Side-chain changes in a minibinder against a TIGR04255 family protein

A tyrosine on one helix of the target, a TIGR04255 family protein, met both the first helix and the third strand of a 94-residue minibinder. All structures and binding effects described here were computed, and none was measured.

Target sequence: MDLLQVIVELRHSMPLKLFTPYEDLFRSLTGKELPEKELALPGFQLNIAEKQMRIVVDPRRTAIVLGDVPNIGYCVDNVMAVFRKISELAKLPPLSRLGERSYWIEESKISFDELVSTYKKLVYKPINIIGESIDVGASFILASGEYKANIAFGPMELPRLESMLTFKPPKLPKVATFLDVDYYLGIEQKEITERILHDFVSSGLNYASEQSKRLMSLFEEVKQ

Starting binder: MSLLKKMFYDYNIVIAKILVVLIKFEGEEMEKEVEKLIKELDKVLKKISKELGAKSYELKYEIDPEKRKINIVIVHKFPNPSDFLEISHVLRGN

Co-folded model of the target and the binder:
């Protein structure tokens, strides 16, 4: 399957002090401590269309979006480069979660209705108690060592596929199999290193790539 | 310290001053002091936008004096119209 988009998210366990030490500046200006209430909520969004990259920072998270990803190595390198630059600009607070969400597609040469019928035969046990379905999908939470993955897959049509993407590729299939891998690690306010982030990003994309291959093997059986 | 880092430091000082005004002043006096600081912010933004290589920038803000709140949204636009840098603040005095 082809990799369309990757989102790497660093979720903060407490508000981010991204652009300024508001506490220090407030104390310098007033001689008093800033109240404990969240009185300043900064947001930041940088869009770099040439790289199909968007960087989003708010009090809860720091996220990097990459579209039109040619390979896993390219994705890992760009995520690490952006993380290093962000770390130079601001000290990240303790993190609560690392997340990596990837979108994968495989073009279908059969119609959407035919693809739905194929999924009903191969992926799902028929459940007629609730009536006939006109669309299907599957969602699973899986463990992979210390990591977890929420995996969703099924038939997809072009209008819905476009609505899910941050960057619109020049060519998208009208009908496809869609795979959404949300790979994550819960952490308890631990200091994060470049090695930890690199290994997380790399392992998550390799995991998602392996799941895409396993999913496609089911369709190899049908073609026969 | 890089020139751009110095400019963002100056920017953040103005934002912190707006927060002080929201905490310290009320009503019409607060609005007047915030408007002065918005003019100061705009001067700093003009320098930042030029240093970033932006084509233009927009500064939008809304003051709610009853809630002692200001919303600020700044967008730097680049020669490639798909490129942008957006910075936002929600500041409250209470």
């Amino acid at each position: 399957m082809d990799l369309l988009q990757v989102i790497v998210e660093l979720r903060h366990s407490m508000p981010l002090k991204l652009f300024t030490p508001y506490e220090d500046l407030f104390r310098s200006l007033t001689g008093k401590e800033l109240p404990e209430k969240e009185l300043a909520l900064p947001g930041f969004q940088l869009n770099i269309a040439e790289k199909q990259m968007r960087i989003v920072v708010d009090p809860r998270r720091t996220a990097i979006v990459l579209g039109d990803v040619p390979n896993i190595g390219y994705c890992v390198d760009n995520v690490m480069a952006v993380f290093r630059k962000i770390s130079e600009l601001a000290k990240l607070p303790p993190l609560s979660r690392l997340g990596e969400r990837s979108y994968w597609i495989e073009e279908s040469k059969i119609s959407f209705d035919e693809l739905v019928s194929t999924y009903k035969k191969l992926v799902y046990k028929p459940i007629n108690i609730i009536g006939e379905s006109i669309d299907v999908g599957a969602s699973f939470i899986l463990a992979s060592g210390e990591y977890k993955a929420n995996i969703a897959f099924g038939p997809m049509e072009l209008p819905r596929l476009e609505s899910m993407l941050t960057f619109k590729p020049p060519k998208l299939p009208k009908v496809a199999t869609f795979l959404d891998v949300d790979y994550y690690l819960g952490i308890e306010q631990k200091e994060i290193t470049e090695r930890i982030l690199h290994d997380f990003v790399s392992s998550g994309l390799n995991y998602a790539s392996e799941q895409s291959k396993r999913l496609m093997s089911l369709f190899e059986e049908v073609k026969q | 310290m890089s020139l751009l880092k110095k400019m963002f430091y100056d920017y953040n000082i103005v934002i912190a001053k707006i927060l002080v005004v929201l905490i310290k002043f009320e009503g019409e006096e607060m609005e007047k002091e915030v408007e002065k600081l918005i003019k100061e912010l705009d001067k700093v933004l003009k320098k930042i936008s030029k240093e970033l290589g932006a084509k233009s920038y927009e500064l939008k803000y809304e003051i709610d004096p009853e809630k002692r709140k200001i919303n600020i949204v700044i967008v730097h636009k680049f020669p490639n119209p798909s490129d942008f840098l957006e910075i936002s603040h929600v500041l409250r005095g209470n």

That tyrosine, Y22, packed against binder I15 and hydrogen-bonded to binder H89. The binder's first helix also covered target F19, L25, F26 and T30, while its third strand paired backbone to backbone with the target stretch from L39 to N47. Each trial applied swaps to the template, the best design so far, and was compared with it.

Trial 1 combined N12->Q in the first helix with S82->P in the loop before the third strand, and scored about level with the template. Binder Q12 kept the hydrogen bond to the target F19 backbone and shifted its packing to P21 and Y22. Proline traded a backbone bond to target N47 for packing on L46. Binder D83 gained bonds to N47, but R92 lost its pairing with target L39, so gains and losses may have cancelled. Neither swap was kept.

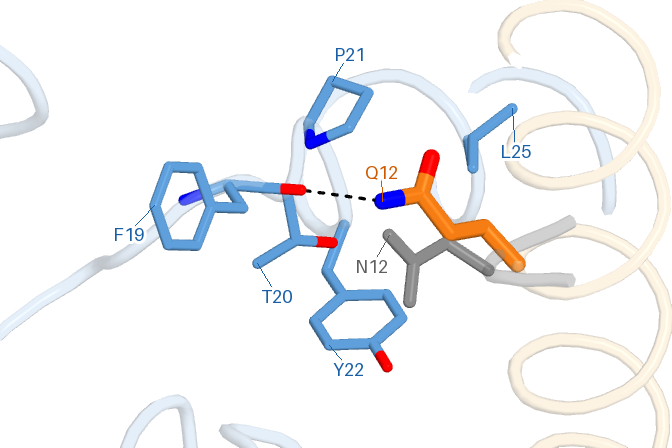
N12->Q near target F19, P21 and Y22, with the old side chain gray, the new one orange and target residues blue. Here and below, any dashes link polar atoms that lie close in one sampled model; only those that persist from model to model count as bonds in the text.

Trial 2, with L19->I, D83->F and H89->M, severely underperformed in silico. In the template, binder L19 packed on target L39, D83 bonded to the A49 backbone and H89 bonded to Y22. The variant could not be placed reliably. Removing these polar side chains was a plausible cause, but the swaps were not separated.

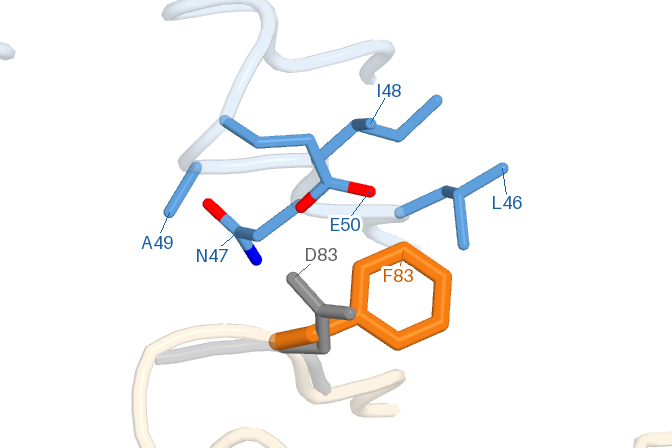
D83->F near target N47, I48 and A49.

Trial 3 made F84->W and I87->A in the third strand and was far inferior by the score. Binder F84 had lain across target Q45 and N47, whereas I87 only grazed G43 and F44. No dependable complex emerged. The larger ring may have fitted poorly, or alanine may have left the strand less well supported.

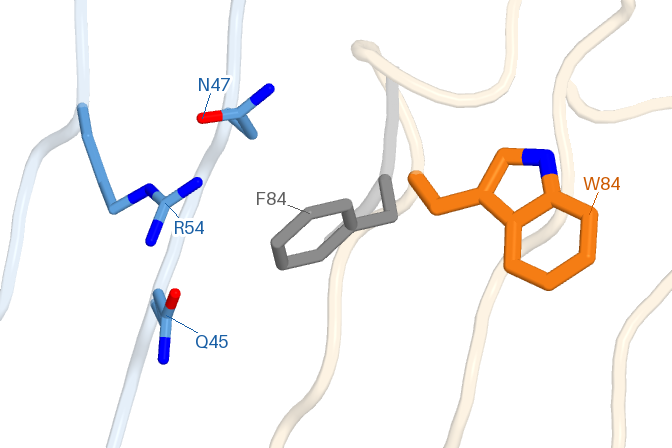
F84->W, overlaid on the template's pose, near target Q45, N47 and R54.

Trial 4 introduced I13->L and V20->I in the first helix, and the design was predicted to bind more tightly. Binder residue 13 moved its contact from target L25 to L29, and I20 added L29 to its existing partners F26 and T30. Better burial of this nonpolar patch probably helped. The variant became the template.

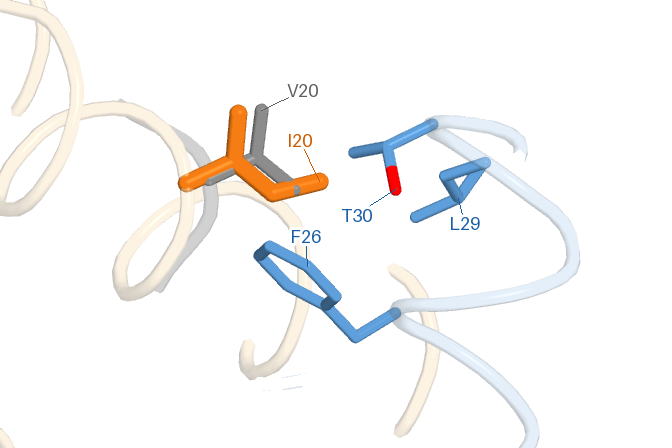
V20->I near target F26, L29 and T30.

Trial 5 paired Y11->E with the reversion I20->V and underperformed in silico by a wide margin. Binder Y11 had no consistent target contact, and I20 had covered target F26, L29 and T30. The variant's placement was uncertain, and shortening one side chain at the interface hardly explained so large a drop.

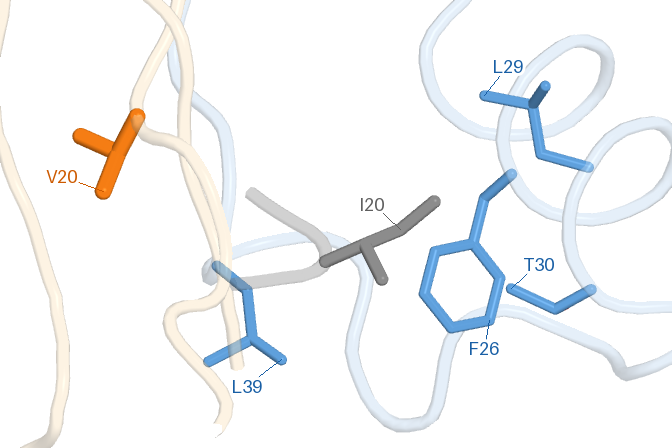
I20->V, overlaid on the template's pose, near target F26, L29 and T30.

Trial 6 carried L19->A, S82->Y and F84->Q and was predicted to bind much more weakly. No reliable binding mode was found. Alanine shortened the side chain that had reached target L39, glutamine replaced the ring over Q45 and N47, and tyrosine added bulk beside the backbone bond to N47. Any of these could have contributed.

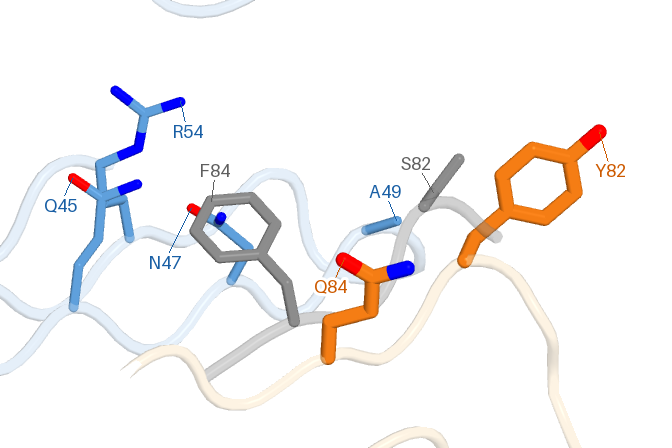
F84->Q and S82->Y near target Q45, N47 and A49.

In trial 7, S82->L and R92->N gave a design inferior by the score. Binder L82 kept the backbone bond to target N47 and added packing on A49. At the other end of the strand, N92 lost arginine's pairing and packing with target L39 and merely brushed E38. Binder I20 also left target F26. A loosened strand end was a likely explanation.

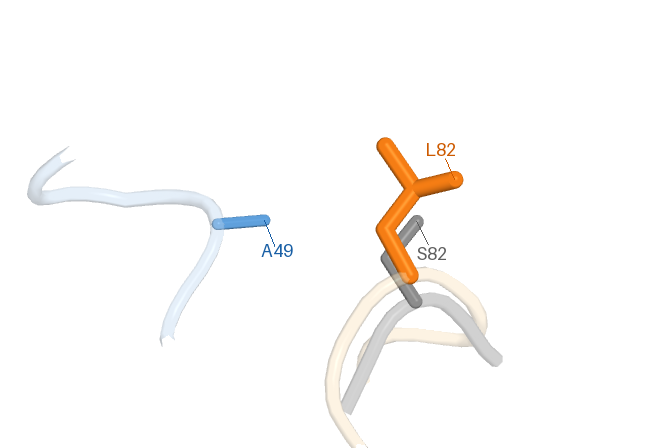
S82->L near target A49.

With F84->K and E86->F, trial 8 fell far below the template by the score. Both binder positions had paired through their backbones with the target, at N47 and Q45 respectively, and the variant had no trustworthy placement. Every replacement of F84 had accompanied such a result, suggesting that its ring mattered, although it was never swapped alone.

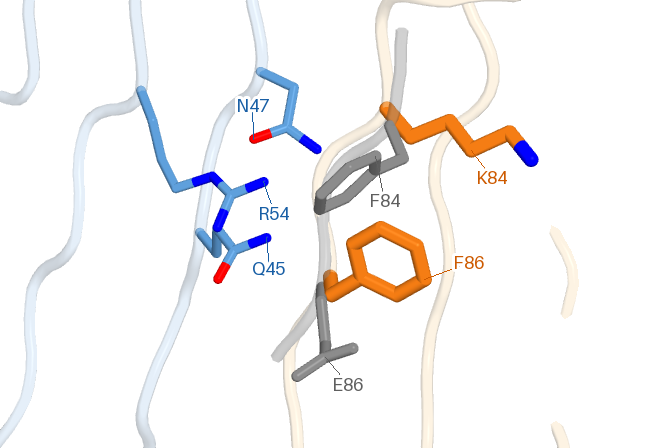
F84->K and E86->F near target Q45, N47 and R54.

Trial 9 tested L85->I and S88->L, which greatly underperformed in silico. Binder I85 still packed on target F44 and L46, and L88 retained the backbone pairing with G43 while packing against it. Farther along, however, binder V90 lost its pairing with target L41 and L91 left A40. Binder L13 also left target L29. Added branching or bulk may have shifted the strand.

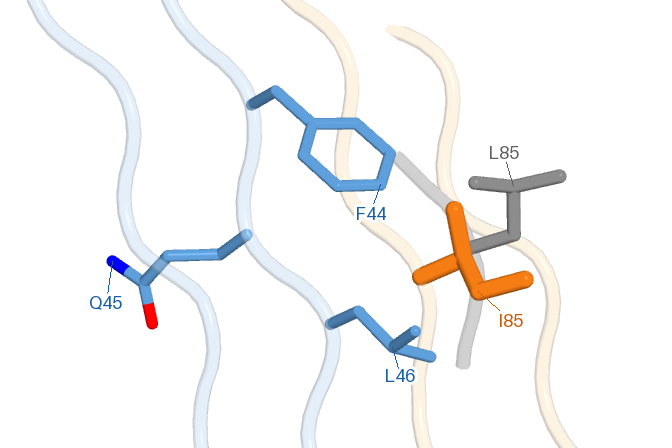
L85->I near target F44, Q45 and L46.

The swaps in trial 10, D83->V and E86->S, were predicted to weaken binding. Valine packed on target I48 but could not reproduce aspartate's hydrogen bond to the A49 backbone. Binder S86 kept the pairing with target Q45, though serine favors strands only weakly. New bonds from binder N80 to target E50 and from S82 to A49 apparently did not compensate.

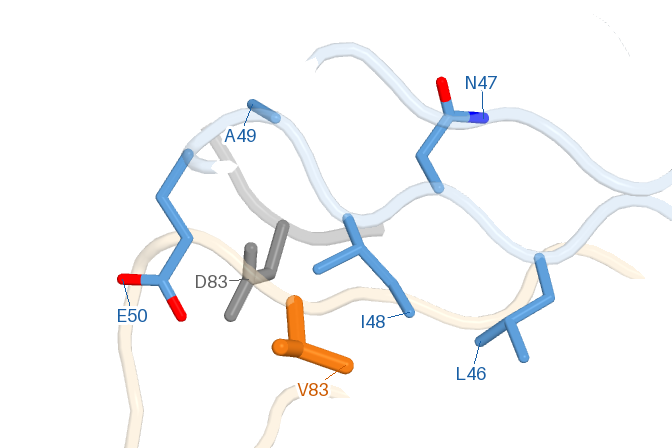
D83->V near target I48, A49 and E50.

Trial 11 combined I20->V, S82->Q and E86->V and outperformed the template in silico. Binder V20 held the same target partners as isoleucine, so valine was tolerable there despite trial 5. Binder Q82 added packing on target A49, and V86 preserved the pairing with Q45 using a side chain well suited to strands. Binder K5 and F8 also gained contact with target F19, and Y9 with T20. No swap could be credited alone, and all were carried forward.

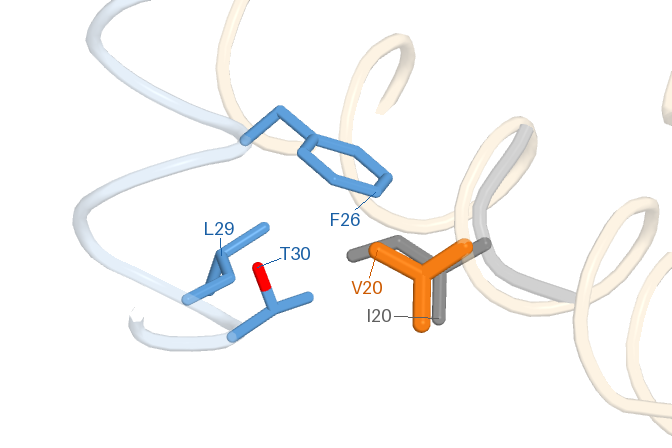
I20->V near target F26, L29 and T30.

Trial 12, comprising D42->E, V86->R and S88->R, was inferior by the score. Binder position 42, in the second helix, had no stable target contact either way. The arginines kept the backbone pairing with target Q45 and G43, but the new contacts with F19 and T20 disappeared. Neighboring positive charges may have unsettled the strand, though the contacts did not show how this would affect the helix.

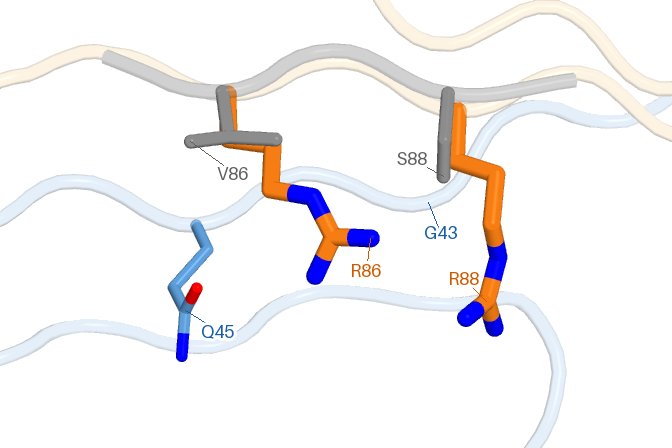
S88->R and V86->R near target G43 and Q45.

After F8->Y and A16->K in trial 13, predicted binding was far weaker. Binder Y8 did not keep phenylalanine's contact with target F19, and K16 packed on Y22 where alanine had met L25. Binder K5 and Y9 also lost packing, on target F19 and L25 respectively. A hydroxyl and a long charged side chain probably suited this largely nonpolar surface poorly.

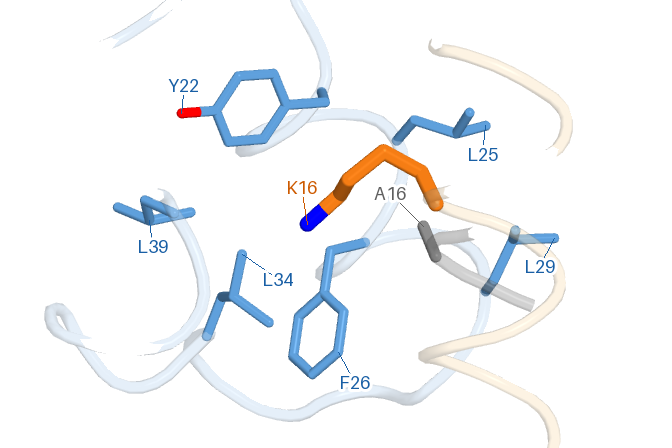
A16->K near target Y22, L25 and F26.

Trial 14 applied Y11->E and Q82->G and was superior by the score. Binder E11, like tyrosine, made no lasting target contact. Glycine gave up packing on target A49 but kept the backbone bond to N47, perhaps letting the loop relax. Binder L4 gained target F19 and L89, and S88 added a bond to the G43 backbone, while Y9 and N12 lost contact with T20. This design became the template. It contained both swaps from trial 5, so their effect appeared to depend on the surrounding sequence.

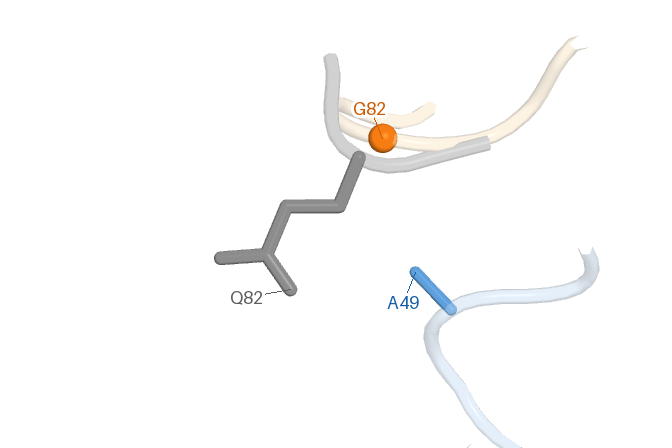
Q82->G near target A49.

Trial 15 made F8->L, A16->L and K17->M, and the variant was predicted to bind far more weakly. Binder L16 reached target F19, Y22 and F26 in addition to L25. However, L8 lost target F19, M17 lost L29, and binder L4 and K5 also left F19. The larger residue at position 16 may have wedged the helix away, although losing the ring at position 8 was an equally plausible cause.

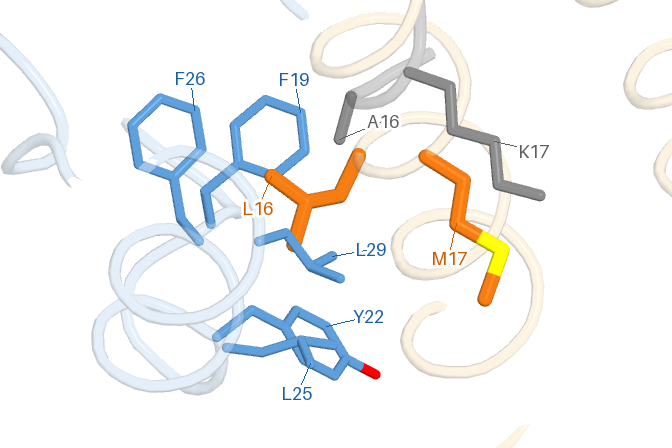
A16->L and K17->M near target Y22, L25 and L29.

The best design overall came from trial 14. It differed from the start by Y11->E, I13->L, S82->G and E86->V, had a confidently modelled interface and far outperformed the starting binder in silico.

Final binder: MSLLKKMFYDENLVIAKILVVLIKFEGEEMEKEVEKLIKELDKVLKKISKELGAKSYELKYEIDPEKRKINIVIVHKFPNPGDFLVISHVLRGN

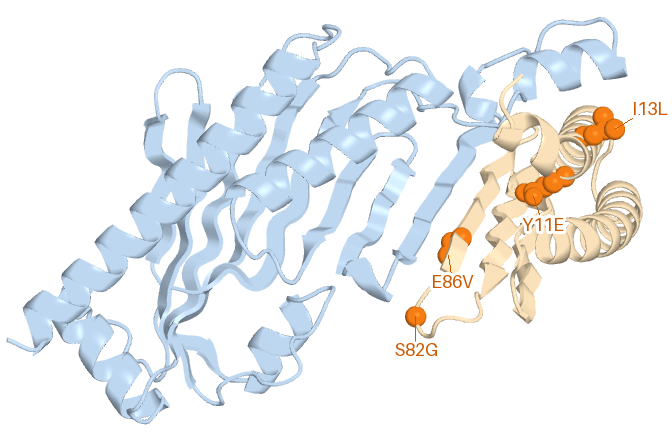
The final complex, with the target pale blue, the binder pale orange and side chains that differ from the start as orange spheres.

The predictions favored a helix that covered the target's nonpolar patch, with the caveat that swaps were always tested in groups. Binder L4, K5 and F8 surrounded target F19, and N12 bonded to its backbone. Aliphatic residues at binder positions 13, 15, 19, 20 and 23 covered target Y22, F26, L29, T30 and L39, with a small alanine at 16 against L25. Designs that enlarged A16 and replaced F8 scored poorly.

The predictions also favored a strand paired along target L39 to N47. Its preferred residues were a flexible glycine at binder position 82, aspartate at 83 for the target A49 backbone, phenylalanine at 84, leucine at 85, valine at 86, a small serine at 88, histidine at 89 for target Y22 and arginine at 92. They argued against replacing F84, putting bulky residues at 88, or giving up hydrogen bonds at either end of the strand for extra nonpolar contact.